Scientist: The target is a Knr4/Smi1-like domain-containing protein from Acinetobacter.

Target sequence: MPYQNLNIMYDFGPIDVEVIENFEQDKKINFPLSYKNLMTCHNGVQFIENSFEYSDSNNEIGESSIGFCCFGKELGGDHIENCQDQDIYGQDRIVIFGLNGCGDYIGFDYRSDVNNPKVVLMYHDQYIKDQHGQPKLKLVEVSDSFDNFLSLLR

Starting minibinder: MLYLELKVGGERKEFPLDPDNIDETLEKIYEFLKELSDDDKLKVNVSFYKDSRRTYSQYSFPKMTAEKIFELIKILVEKYIERYFGL

Every structure and effect on binding here is a computed prediction, not a measurement.

What is the predicted net effect on binding of S60T/R83K in the binder?

Colleague: Essentially none, so the starting design remains the reference. On binder strand 4, T60 loses the backbone hydrogen bonds S60 makes with target Y10 and Q46, and S57 loses its bond to target N50. On helix 2, K83 trades a hydrogen bond to target S51 for a salt bridge with E63, which may offset those losses.

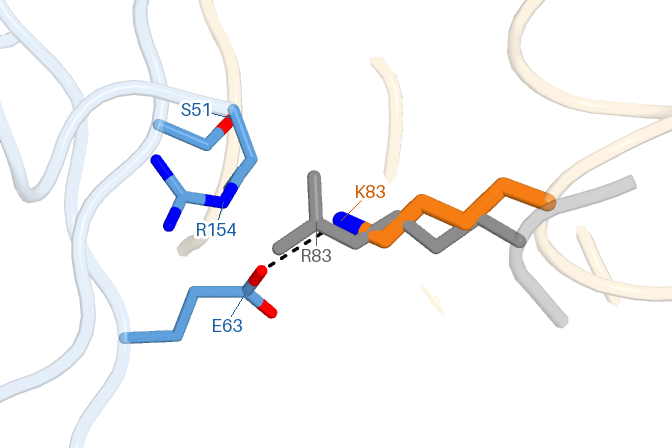
R83K near target S51, E63 and R154, with the old side chain gray, the new one orange and target residues blue. These views use one predicted model apiece and draw its polar contacts as dashes; a bond that most other predictions lack is treated as absent in the text.

Scientist: Is Y56N/Y59L predicted to improve on the reference?

Colleague: No, it is a step backward. Y59, on strand 4, rests against target M9, Q46, I48 and N50 and hydrogen bonds to N50 and the I48 backbone. Leucine has no hydroxyl and keeps only the M9 and N50 packing. The binder shifts, and new contacts, including backbone pairing between N56 and target S65, apparently fail to compensate.

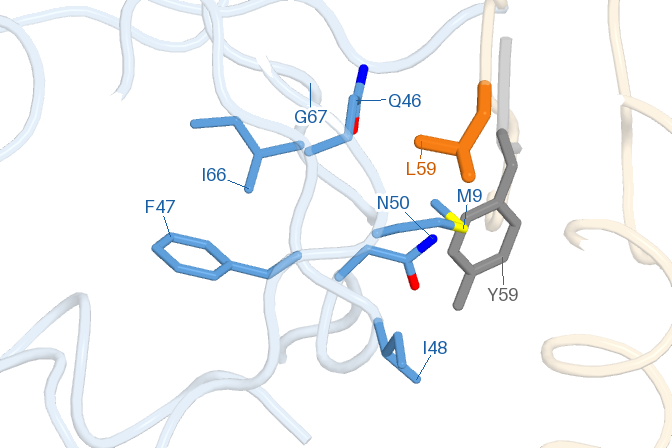
Y59L with target M9, Q46, I48 and N50.

Scientist: Does the Y59N/R83S mutant retain less predicted affinity than the reference?

Colleague: Yes, it retains less. The replacements remove the tyrosine ring and the arginine that reaches target S51. No reliable bound arrangement emerges, so I cannot say what the shorter side chains touch.

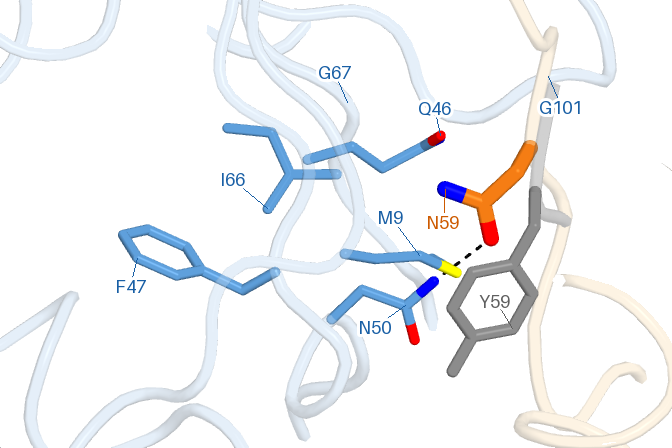
Y59N with target M9, Q46, F47 and N50.

Scientist: Could Q58K/Y59P cost the binder some grip?

Colleague: Yes, the predicted grip loosens. Q58 has a backbone hydrogen bond with target N50, whereas K58 pairs with the G101 backbone and touches C102. P59 only grazes target N50. Proline lacks both the aromatic ring and a backbone NH, so it probably suits this strand poorly.

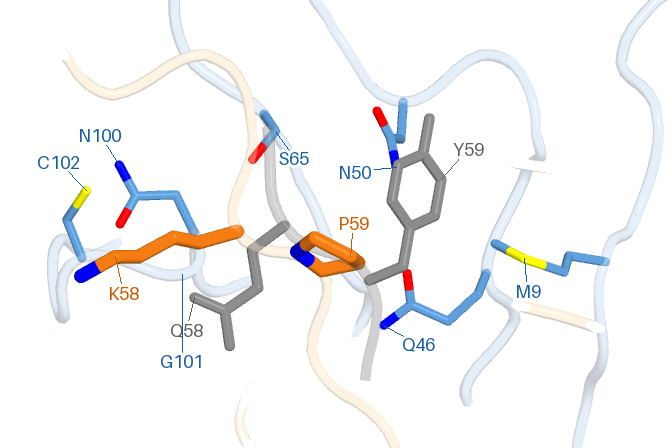
Q58K/Y59P with target M9, N50, G101 and C102.

Scientist: Choose one label for Q58L/F61V: beneficial, detrimental or neutral.

Colleague: Detrimental, by prediction. L58 still lies against target G101 but loses the backbone bond with N50. Further along strand 4, F61 covers target M9 and Y10, which the smaller valine hardly reaches. Either loss could be responsible.

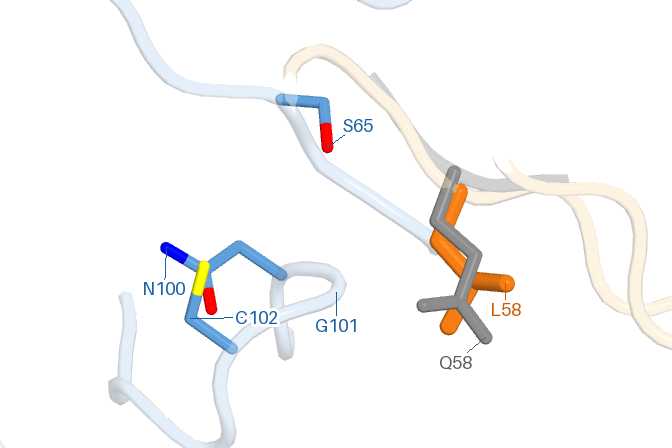
Q58L with target S65, N100, G101 and C102.

Scientist: True or false: T55N/Y59S would favor binding relative to the reference.

Colleague: False; it is expected to disfavor binding. S59 keeps a hydrogen bond to target N50 but none of the tyrosine's packing, suggesting that a hydroxyl alone is insufficient. The loop replacement T55N gives up only a faint contact with target E63.

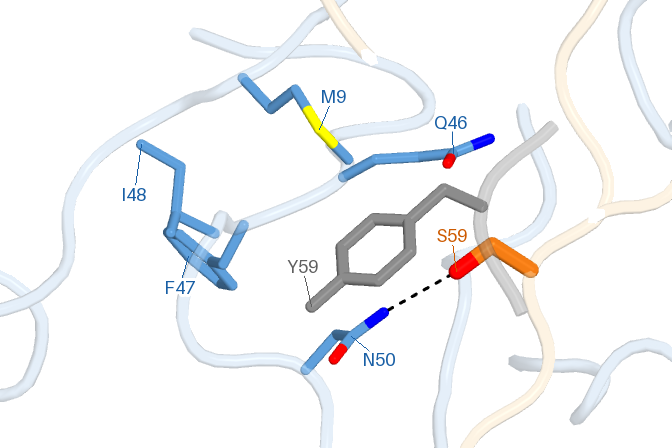
Y59S with target M9, Q46, I48 and N50.

Scientist: What is the net effect of Y59R/L72I?

Colleague: A large net loss in predicted binding. Y59 and the helix 2 residue L72 both lean on target M9. A charge and a differently branched side chain may fit that greasy spot badly, but the mutant cannot be placed with enough certainty to tell.

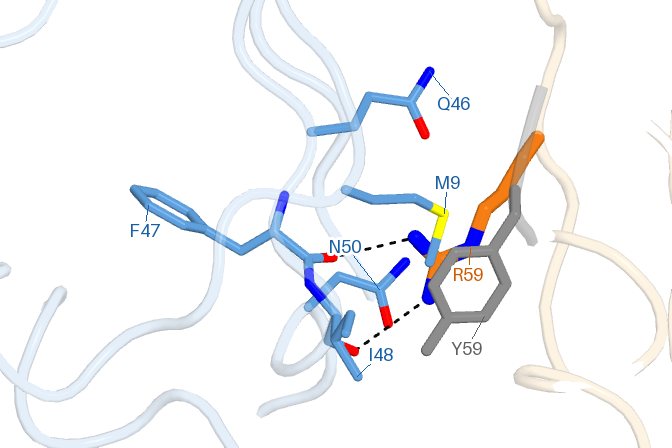
Y59R with target M9, Q46, I48 and N50.

Scientist: Is Y59W/S60Q predicted to be an improvement?

Colleague: No, a step backward. Tryptophan still meets target M9 and N50 but lacks the tyrosine's hydrogen bonds and its packing against Q46 and I48. Q60 keeps the backbone bond with target Y10 and loses the one with Q46. An aromatic ring alone seems insufficient, though Q60 may share the blame.

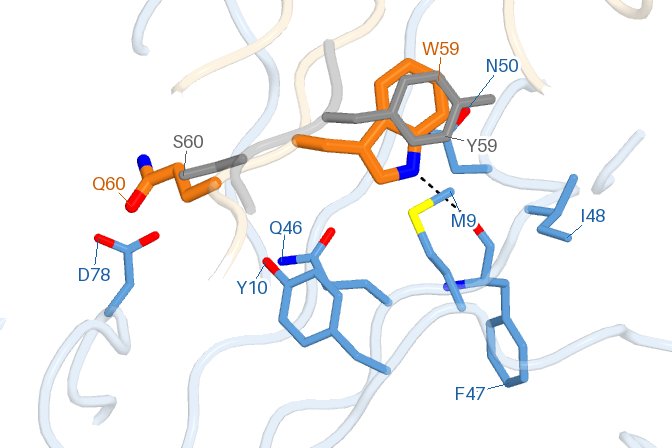
Y59W/S60Q with target M9, Y10, Q46, I48 and N50.

Scientist: Does I22A/Q58A retain less affinity than the reference?

Colleague: No, it is predicted to hold more, and it becomes the reference. A58 preserves the contacts with target N50 and G101 and adds a backbone hydrogen bond with S65. A small side chain may let the strand settle closer. Position 22, on helix 1, has no lasting target contact before or after, though an indirect contribution is possible.

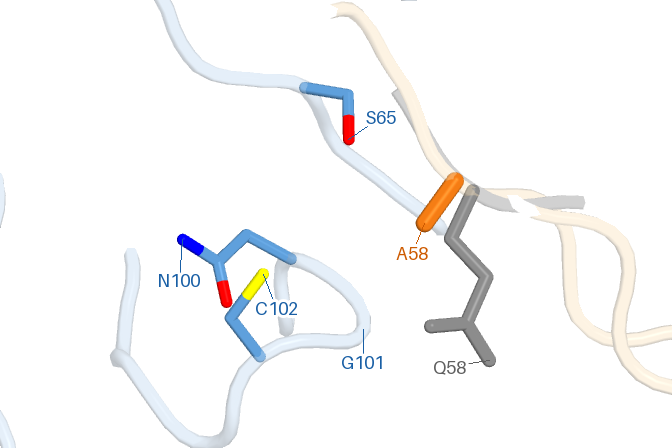
Q58A with target S65, N100, G101 and C102.

Scientist: Could L72M/K79Y cost this reference some grip?

Colleague: No, the modelled grip tightens, and both helix 2 replacements carry forward. M72 touches target M9 as leucine does. K79 contacts target I48 and hydrogen bonds to the R154 backbone, while Y79 lies against both residues. The broad ring may be worth more than the lost bond, but its effect cannot be separated from methionine's.

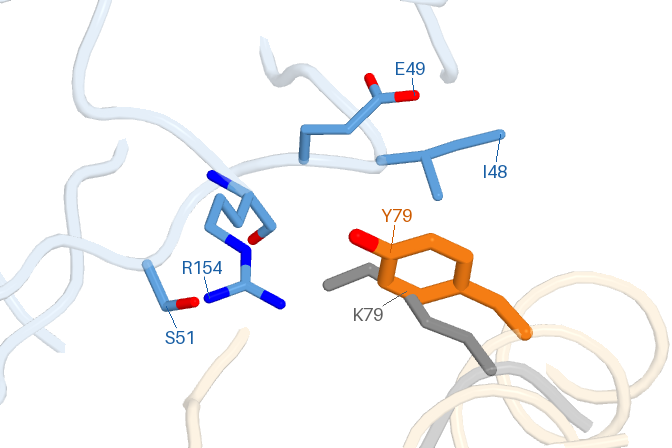
K79Y with target I48, E49, S51 and R154.

Scientist: Which label fits S57L/Y59E: beneficial, detrimental or neutral?

Colleague: Strongly detrimental in the prediction. In the reference, S57 and Y59 both hydrogen bond to target N50. Leucine's side chain cannot do that, and glutamate puts a charge where the ring meets target M9. This explanation is an inference, since the mutant has no trustworthy docked position.

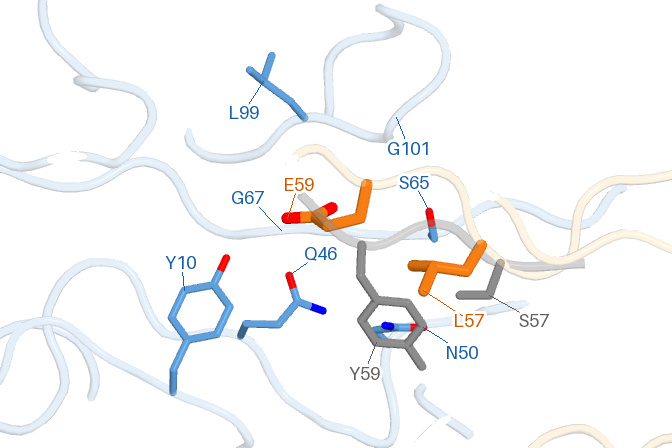
S57L/Y59E with target Y10, Q46, N50 and S65.

Scientist: True or false: P62R would favor binding.

Colleague: False; it is predicted to disfavor binding greatly. P62, in the loop after strand 4, nestles against target Y10, F12 and G76. Arginine keeps the G76 contact and gains a salt bridge with target D78, but leaves both aromatic rings. Proline's compact nonpolar surface, and perhaps its rigidity, seem to matter more than the charge pair.

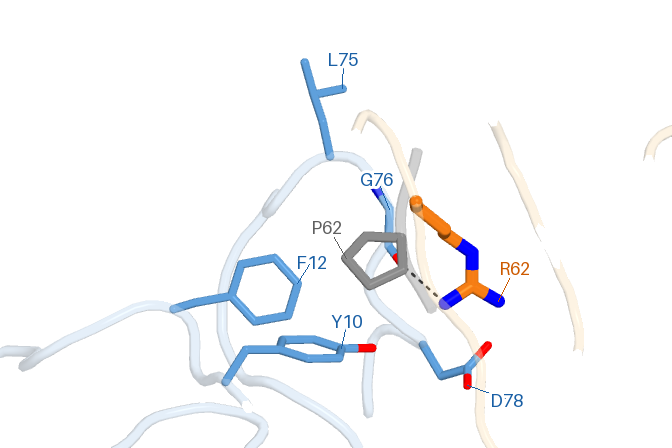
P62R with target Y10, F12, G76 and D78.

Scientist: What net effect does A58V/Y79L have?

Colleague: A net loss in computed binding. V58 keeps alanine's contacts, but L79 loses target R154 and only brushes I48. Nearby, binder I75 leaves target I48, and R83 leaves target S51 and R154. That suggests a less well seated helix 2, although valine's bulk may also count.

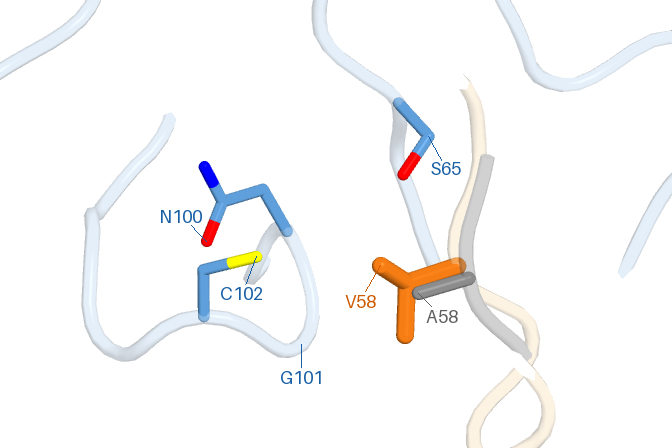
A58V with target S65, N100, G101 and C102.

Scientist: Would K50L/A58L be a predicted improvement on the reference?

Colleague: No, a step backward. The binder's loop residue K50 forms a salt bridge with target E63, whereas leucine finds no stable partner. L58 retains alanine's contacts, yet Y79 loses target R154 and R83 loses target S51. The missing charge is a plausible cause, but it is not tested alone.

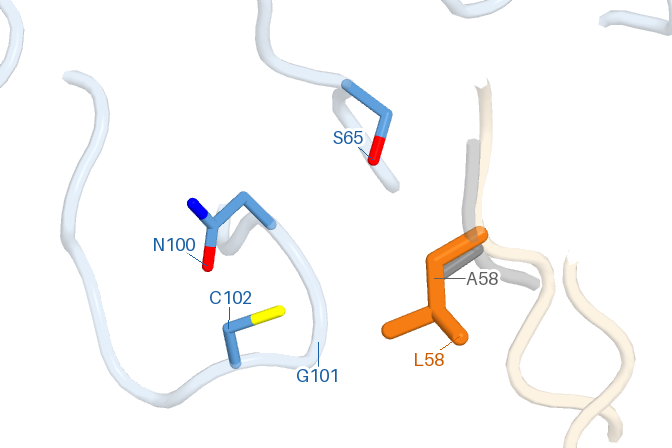
A58L with target S65, N100, G101 and C102.

Scientist: Does Y80R retain less affinity than the reference?

Colleague: No, it is predicted to hold more, and it becomes the reference. On helix 2, Y80 merely skims target I48 and N50. Arginine hydrogen bonds to target N50 and S51 and to the backbones of I48 and R154. Its long reach and hydrogen-donating tip probably suit this cluster of acceptors, outweighing the bonds binder R83 loses to S51 and R154.

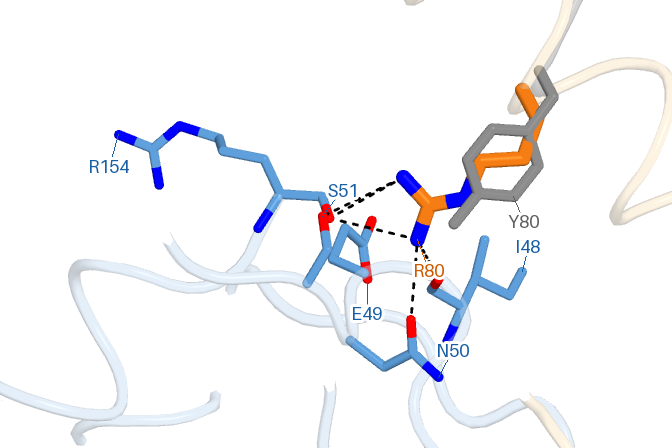
Y80R with target I48, N50, S51 and R154.

Scientist: Which design is best overall?

Colleague: The one carrying I22A/Q58A/L72M/K79Y/Y80R. It is predicted to bind far better than the start, with a confidently modelled interface.

Its sequence: MLYLELKVGGERKEFPLDPDNADETLEKIYEFLKELSDDDKLKVNVSFYKDSRRTYSAYSFPKMTAEKIFEMIKILVEYRIERYFGL

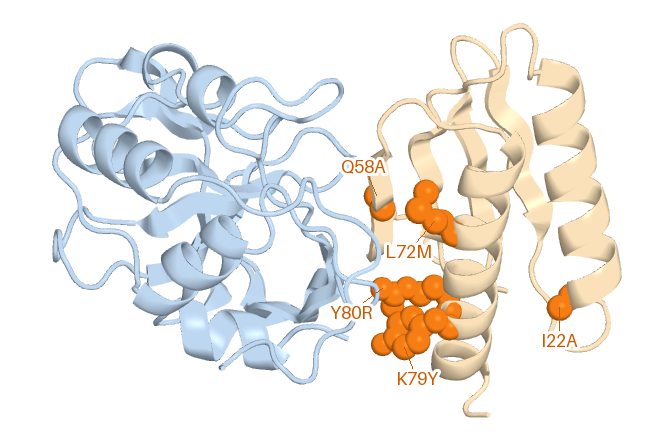
The final complex, with the target pale blue, the binder pale orange and side chains that differ from the start as orange spheres.

Scientist: What does this target want from a binder?

Colleague: The predictions favor a strand held by backbone hydrogen bonds with target Q46, N50 and S65. At binder position 59 they favor tyrosine, which combines packing with hydrogen bonding. Every mutant lacking it fares worse, especially those with a charge there, though each carries a second replacement. Alanine looks best at 58, with the same caveat. Beside them, S57 supplies a hydroxyl for target N50, while F61 and P62 offer nonpolar surface to the target's M9 and Y10 patch.

On helix 2, they favor hydrophobic residues at 72, 75 and 76 against target M9 and I48, probably tyrosine at 79, and arginine at 80 to bond with the polar groups around target N50. Lysine at binder position 50 seems worth keeping opposite target E63. They argue against replacing Y59, shrinking the rings at 61 or 79, adding bulk at 58, or trading P62's packing for a salt bridge.